# Tuning a minibinder against a DUF4783 protein

The target, a DUF4783 domain-containing protein from Rhodanobacteraceae: MHRMIAITMLFALLALPAFAQQDAEQQKIAYLIDSVATLQGATFIRNGTEYDAKHAADHMRLKLRFAGSRVKTAEDFITYCGTGSSISGIKYTIRFRDGRVVDSATFLLGKLAEYEIGHEDHALIPPVH

The starting minibinder, 87 residues long: MRIHRGNATPEDIEALRAKVRELEGEILRVLDALARASGSPELNEDALEALMVLAADQAADEFPSIPDEIIAEELAEMQRRVRERFR

Predicted structure:
């Protein structure tokens, strides 16, 4: 009796950090997509074609939908959905209103770092920098 | 060049569906080859997921006037048909 209860509680305790980590990563991914969708005055370049921010965010959502188990972390999202065309290998870029051009992945990594500075995890898994 | 969200015509939708049928055939050929190489008739799910991301890139790039939600629905149906082939 006591051994079965202890094993069950141990199994449940081992599962809790994994669920919390998955939810935290989904919040980061949502922040990254929103950062793209709301970027003002920017033009997104994909395979030489220009898109506004809303269409760029929609494209990343489309890829995320089909990426399946490949995307577990925000970094996976950047790699598989936000970096570039998996067909041509051409990187996505952002041209800002002032004319600067930055790789989409560089922009997203910067936003991820900004998120992690402003949003500390639970006491069980504190953020590190 | 800027791409505005356009109006998807019936012709656009027909062209998308034709492209999806083409992609389905290519995906099945790759998955069948992987099954033969491994000696197992089972679906390689990891390969299918990678191929679906490629398909999403290609469809969105070729049909910028079609809303991504419509593209996603056509691709999801294609994915379902591919999985059924291997059951």
């Amino acid at each position: 009796m006591h051994r079965m209860i202890a094993i069950t509680m141990l199994f449940a305790l081992l599962a809790l950090p994994a669920f919390a980590q998955q939810d935290a990563e989904q919040q980061k991914i949502a922040y990254l997509i929103d950062s793209v969708a709301t970027l003002q005055g920017a033009t997104f370049i994909r395979n030489g074609t220009e898109y506004d921010a809303k269409h760029a965010a929609d494209h990343m959502r489309l890829k995320l939908r089909f990426a399946g188990s490949r995307v577990k972390t925000a970094e996976d999202f950047i790699t598989y959905c936000g970096t570039g065309s998996s067909i041509s290998g051409i990187k996505y870029t952002i041209r800002f209103r002032d004319g600067r051009v930055v790789d989409s992945a560089t922009f997203l990594l910067g936003k991820l770092a900004e998120y992690e500075i402003g949003h500390e995890d639970h006491a069980l898994i504190p953020p590190v920098h | 060049m800027r791409i505005h969200r356009g109006n998807a015509t019936p012709e656009d939708i027909e062209a998308l569906r034709a492209k999806v049928r083409e992609l389905e055939g290519e995906i099945l050929r790759v998955l069948d080859a992987l099954a033969r190489a491994s000696g197992s008739p089972e679906l390689n799910e990891d390969a299918l997921e990678a191929l679906m991301v490629l398909a999403a890139d290609q469809a969105a790039d070729e049909f910028p006037s079609i809303p991504d939600e419509i593209i996603a629905e056509e691709l999801a149906e294609m994915q379902r048909r591919v999985r059924e082939r291997f059951r």

The site follows a target helix carrying His59, Leu62, Lys63, Arg65 and Phe66. Around it lie Arg46 on a strand and loops bearing Arg70, Ser85, Ser86 and Ile87. The binder meets this surface mainly with its second and third helices.

Every effect here comes from comparing predicted interfaces, so structures and outcomes alike are computed, not measured. Each mutant is built on and judged against the best design so far, called the template.

## D57Y

Where D57Y is made, predicted affinity drops sharply. In the binder's second helix, Asp57 forms a salt bridge with target Lys63 and hydrogen bonds with His59, Ser86 and Tyr92. A bulky, neutral tyrosine probably cannot sustain that network, and the mutant has no reliable placement. The template keeps Asp57.

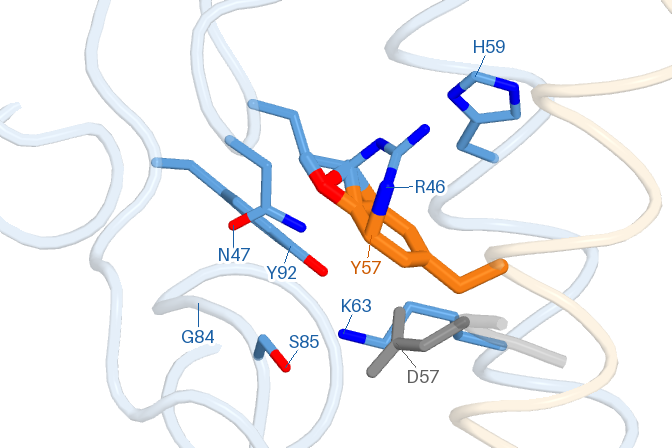
D57Y, with the old side chain in gray, the new one in orange, and target residues including His59, Lys63 and Tyr92 in blue. These views use one predicted model apiece and draw its polar contacts as dashes; the text counts only contacts that most of the models share.

## A76R

In the presence of A76R, modelled binding appears diminished. Ala76, in the binder's third helix, rests against target Phe66. Arginine brings a positive charge close to target Arg65, making repulsion the likely cost. Alanine stays.

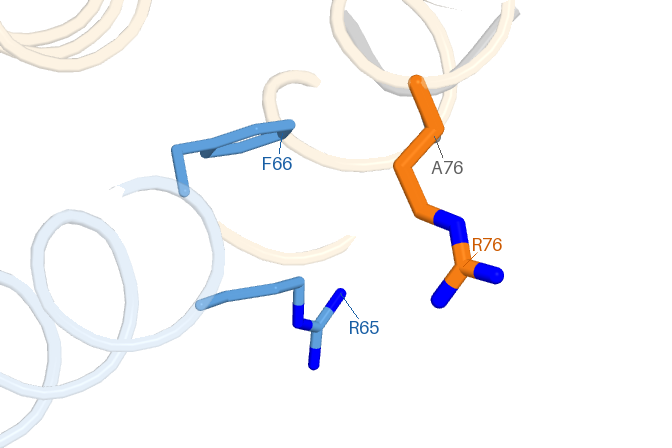
A76R beside target Arg65 and Phe66.

## E49Y, A50V and D57N

Predicted binding after these three swaps is greatly reduced. In the template, Glu49 hydrogen bonds to target Ser69, and Ala50 grazes target Arg70. Asparagine keeps roughly the shape of binder Asp57 but loses its charge, a plausible culprit. However, the mutant's position is uncertain and the swaps cannot be separated. None is kept.

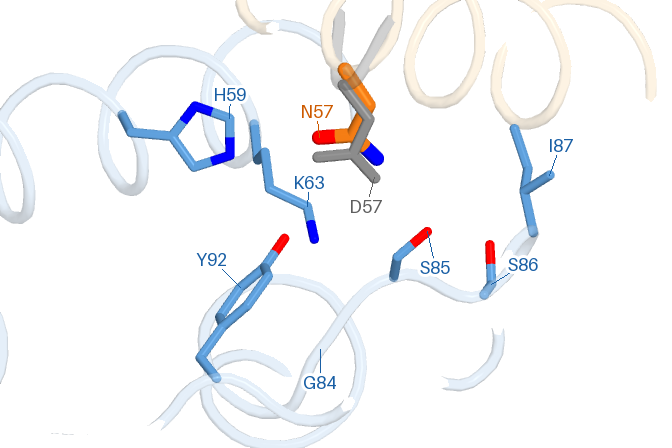
D57N among target His59, Lys63, Ser86 and Tyr92.

## A50G, D57F and A72L

With these swaps, expected affinity falls steeply, and no dependable complex emerges. Phenylalanine cannot replace the polar bonds of binder Asp57, glycine may loosen the second helix, and leucine adds bulk where binder Ala72 meets target Arg65. Any of these could contribute, and the template stands.

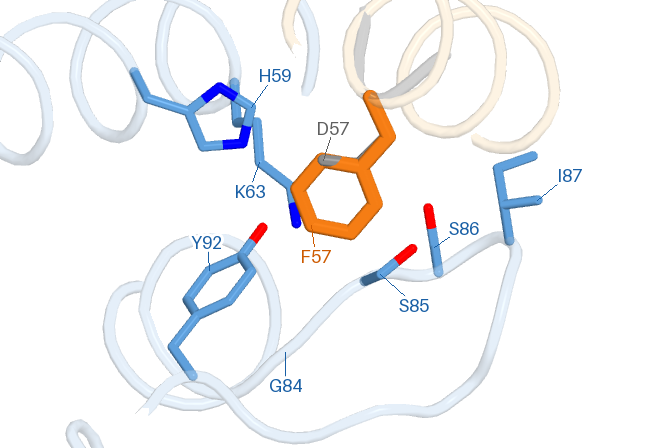
D57F laid onto the earlier design's pose, near target His59, Lys63 and Ser86.

## I3V

With I3V present, computed binding appears unaffected. Ile3, in a binder loop, leans on target Tyr51, and the smaller valine does too. The extra carbon seems to matter little, and the template keeps isoleucine.

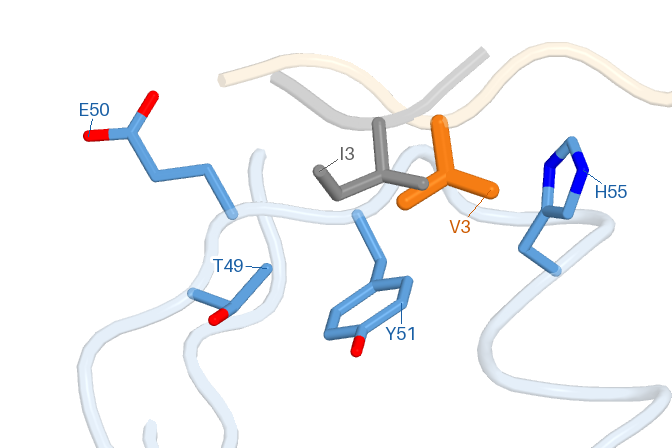
I3V near target Glu50, Tyr51 and His55.

## A50V, D57L and Q58V

After this trio, binding is predicted to be far weaker. Binder Ala50 and Gln58 only brush target Arg70 and Ile87, respectively, so suspicion falls on trading the charged Asp57 for a greasy leucine. With no trustworthy mutant structure, that remains an inference. All three swaps are dropped.

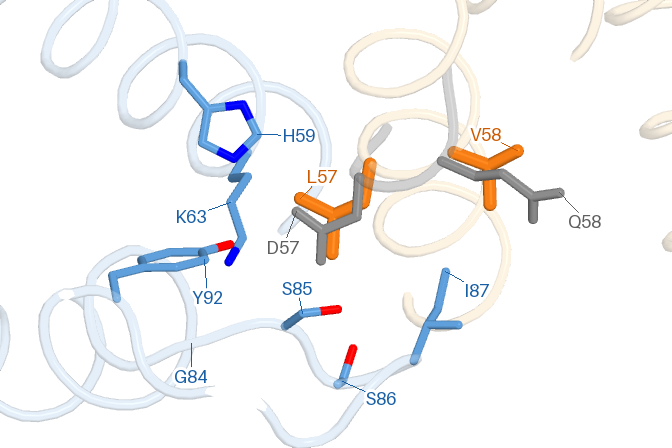
D57L and Q58V with target Lys63, Ser86 and Ile87.

## M1V, D57A and D61P

Where these swaps are made, modelled affinity plunges. Binder Met1 has only a glancing contact with target Glu50, but binder Asp61 forms a salt bridge with target Arg46 and a hydrogen bond with Asn47. The mutant sits differently, and none of its new residues holds a steady contact. Losing both acids while putting proline in a helix probably undoes the original fit. The template is unchanged.

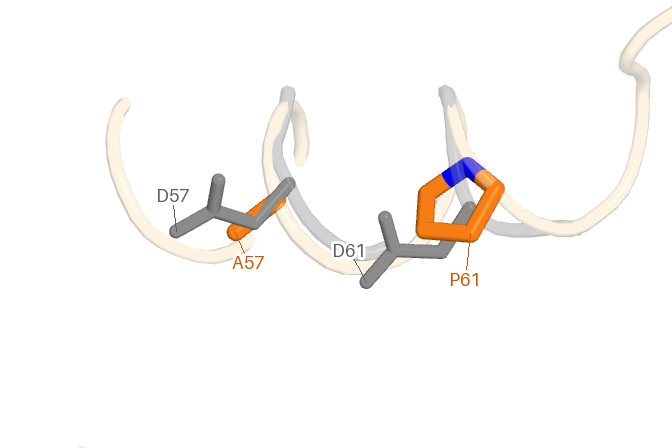
D57A and D61P, with the old binder laid onto the new pose and no target residue close enough to draw.

## D57E

In the presence of D57E, predicted binding appears enhanced. Glutamate keeps the salt bridge to target Lys63 and the hydrogen bonds to Ser86, while trading those to His59 and Tyr92 for bonding with Ser85. The same charge on a longer side chain seems to reach the target's serine loop better. Glu57 joins the template.

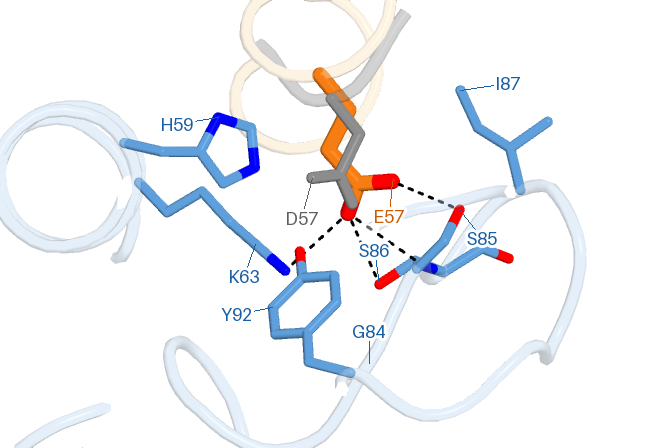
D57E among target His59, Lys63, Ser85 and Ser86.

## D68L

Binding after D68L is predicted to improve. Binder Asp68 hydrogen bonds to the backbone of target His59 but lies against another acid, target Asp58. Leucine nestles against target His55, Asp58 and His59, plausibly replacing repulsion with close packing. Elsewhere, binder Glu73 gains a salt bridge to target Arg65, while binder Ile3 leaves target Tyr51. Leu68 is carried forward.

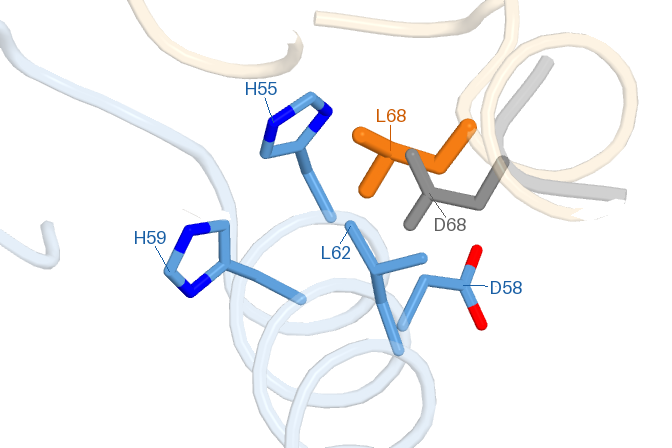
D68L beside target His55, Asp58, His59 and Leu62.

## E57V, E73R and Q79F

With these swaps, computed affinity tumbles, and the binder cannot be placed with confidence. The acids that pair with target Lys63 and Arg65 are both gone, one replaced by a positive charge, which may explain the loss. The effect of phenylalanine, where binder Gln79 meets target Phe66, cannot be isolated. None is adopted.

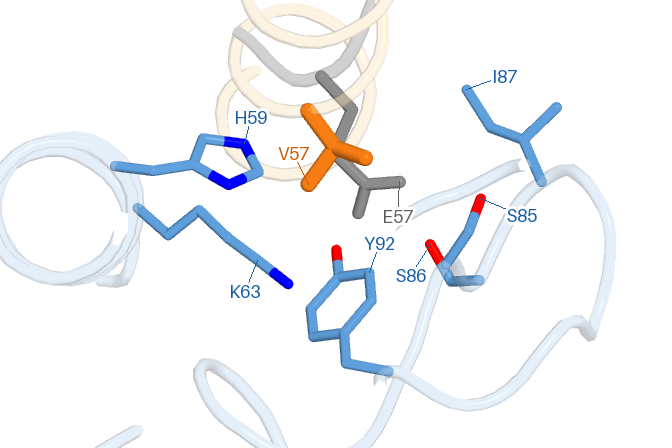
E57V near target Lys63, Ser85 and Ser86.

## I3L, D61Y and E73L

In this mutant, modelled binding appears greatly diminished. Binder Tyr61 rests on target Asn47 without the old hydrogen bond or the bridge to Arg46, and binder Leu73 loses target Arg65. Binder Leu3 merely skims target Glu50. The lost charge pairs seem to outweigh a new hydrogen bond from binder Glu57 to the backbone of target Ile87. The template holds.

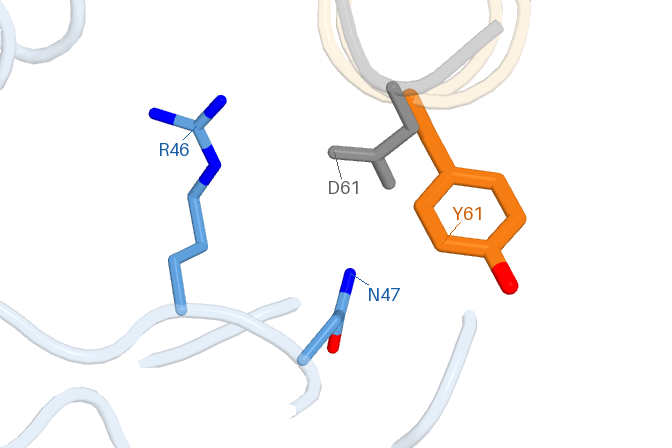
D61Y beside target Arg46 and Asn47.

## L75M

Predicted binding after L75M is essentially unchanged. Either hydrophobic side chain lies against target Phe66. Small shifts elsewhere may cancel out: binder Ala56 gains contact with Phe66, while some packing against target Ser85 and Ile87 is lost. Leucine stays.

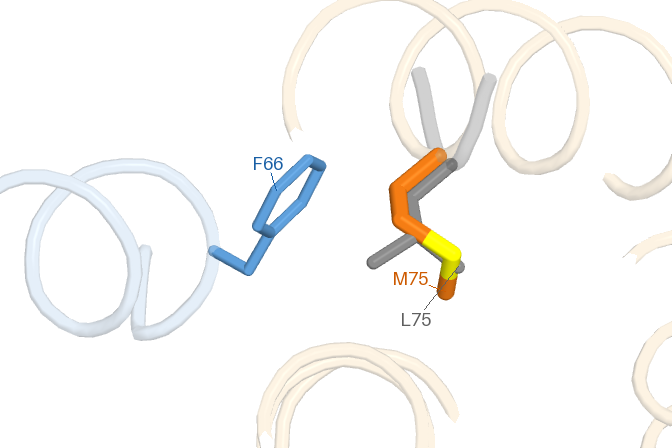
L75M beside target Phe66.

## A50I

Where A50I is made, expected affinity is preserved. Isoleucine settles against target Arg70, which alanine hardly reaches. The contacts do not explain why this brings no gain, and the swap is set aside.

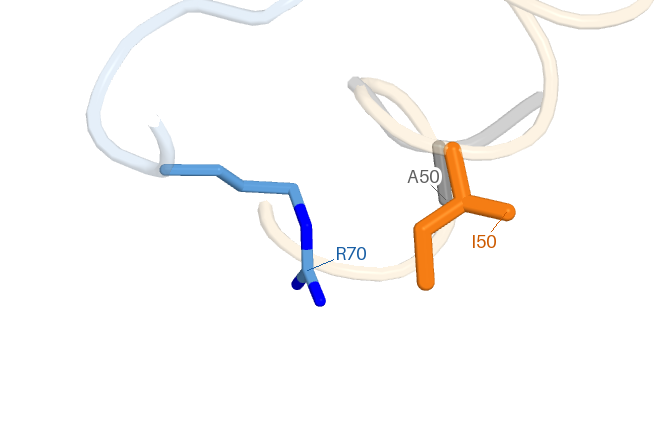
A50I beside target Arg70.

## E49G, E57R and A76Q

With these swaps present, predicted binding appears much weaker, and the binder's position is unresolved. Arginine puts a positive charge where binder Glu57 pairs with target Lys63, a likely source of repulsion. Glycine also removes the side chain that reaches target Ser69, and glutamine adds bulk near target Phe66. All are discarded.

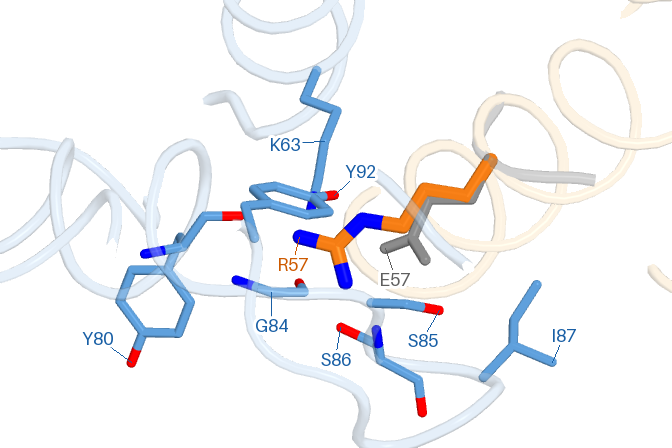
E57R laid onto the earlier design's pose, near target Lys63, Tyr80 and Ser86.

## E49A, A50V and L54K

After these swaps, computed binding improves. Binder Ala49 gives up glutamate's hydrogen bonds to target Ser69 and joins binder Val50 against target Arg70. Where binder Leu54 simply touches target Ser86, lysine hydrogen bonds to that residue's backbone and lies along Ile87. Its long, polar-tipped side chain may suit this loop, but no swap can take sole credit. All three enter the template.

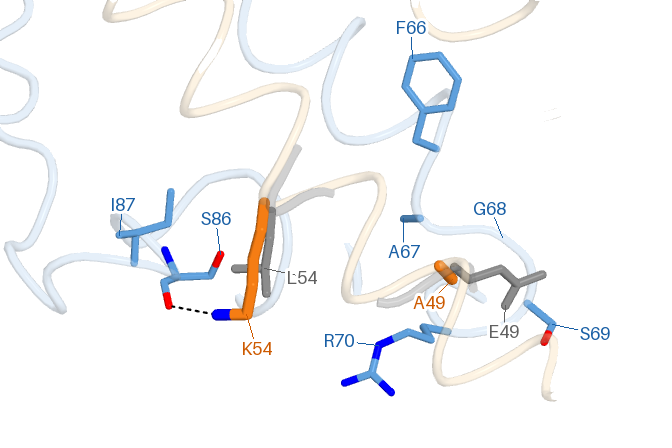
E49A and L54K with target Ser69, Arg70, Ser86 and Ile87.

## M52V

Where M52V is made, modelled affinity holds steady. Valine maintains methionine's contact with target Phe66, suggesting that a smaller hydrophobic group is enough here. The template retains Met52.

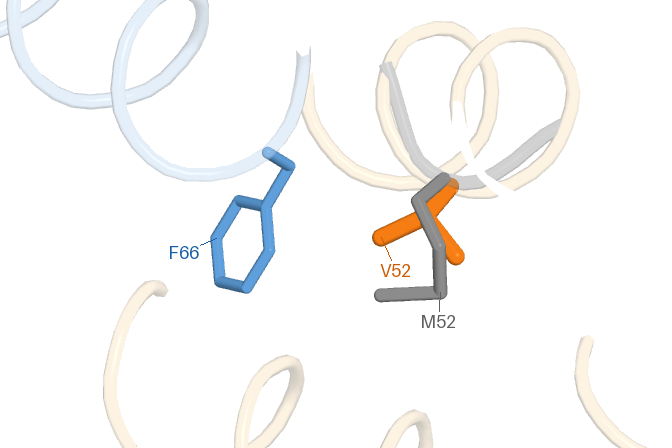
M52V beside target Phe66.

## A49V, V53W and A60M

In the presence of these larger side chains, predicted binding appears diminished. Binder Val49 adds target Ala67, and binder Met60 presses on target His59 and Leu62. Binder Trp53 leaves target Phe66, reaches Arg70 and Tyr80, and hydrogen bonds to the Lys63 backbone.

New salt bridges form elsewhere, but binder Val50 loses target Arg70, binder Glu57 sits less snugly against target Lys63, and binder Asp61 loses its hydrogen bond to target Asn47. The added bulk may disturb the existing fit. These swaps are left behind.

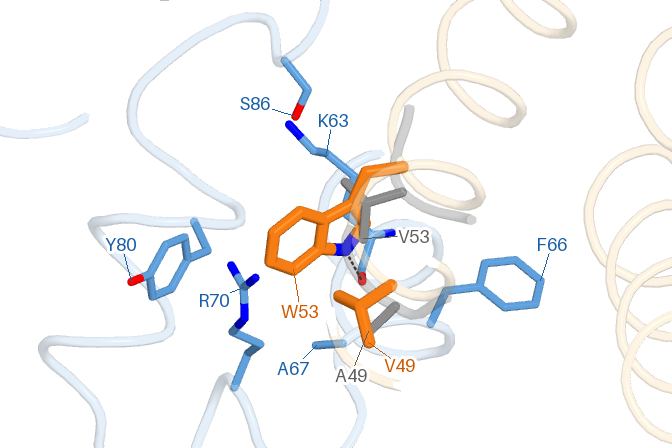
V53W and A49V among target Lys63, Ala67, Arg70 and Tyr80.

## A56P

Binding after A56P is predicted to weaken. Proline keeps alanine's contact with target Leu62 and adds Phe66, but binder Val53 loses target Lys63 and Phe66, and binder Val50 loses target Arg70. Lacking a backbone amide hydrogen, proline may distort the second helix. Alanine remains.

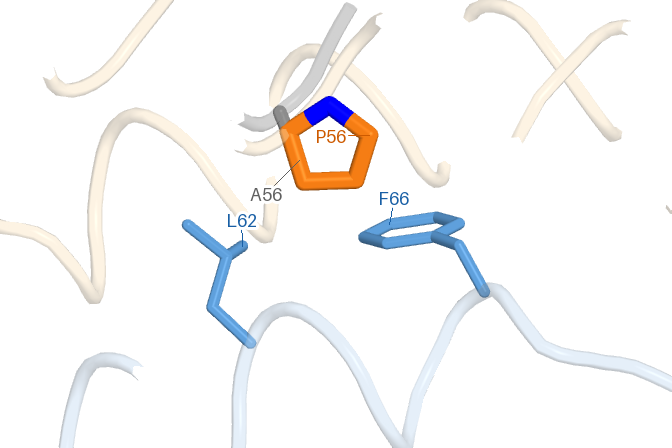
A56P beside target Leu62 and Phe66.

## The final design: E49A, A50V, L54K, D57E and D68L

The best design overall: MRIHRGNATPEDIEALRAKVRELEGEILRVLDALARASGSPELNEDALAVLMVKAAEQAADEFPSIPLEIIAEELAEMQRRVRERFR

It is predicted to bind far better than the starting design, and its interface is modelled with confidence.

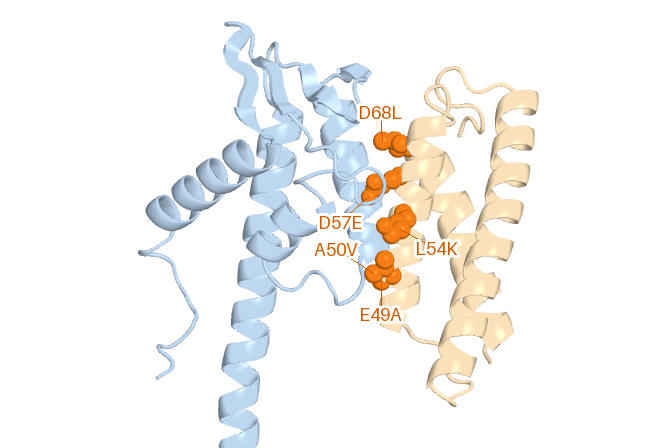
The final complex, with the target in pale blue, the binder in pale orange, and side chains that differ from the start as orange spheres.

## What this target wants

Above all, the predictions favor an acid at binder position 57, preferably glutamate, facing target Lys63, Ser85 and Ser86. Every mutant without one fares far worse. They also favor leucine over aspartate at binder position 68, beside target Asp58.

Evidence from combined swaps supports acids at binder positions 61 and 73, opposite target Arg46 and Arg65. It likewise supports small nonpolar residues at binder positions 49 and 50, against target Arg70, together with lysine at 54 by the serine loop. Around target Phe66, binder positions 52 and 75 tolerate the hydrophobic alternatives tried.

The predictions argue against a positive charge near target Arg65, proline in the binder's second helix, and enlarging binder positions 49, 53 and 60 together. They favor matched charges and side chains that fit without unseating their neighbors.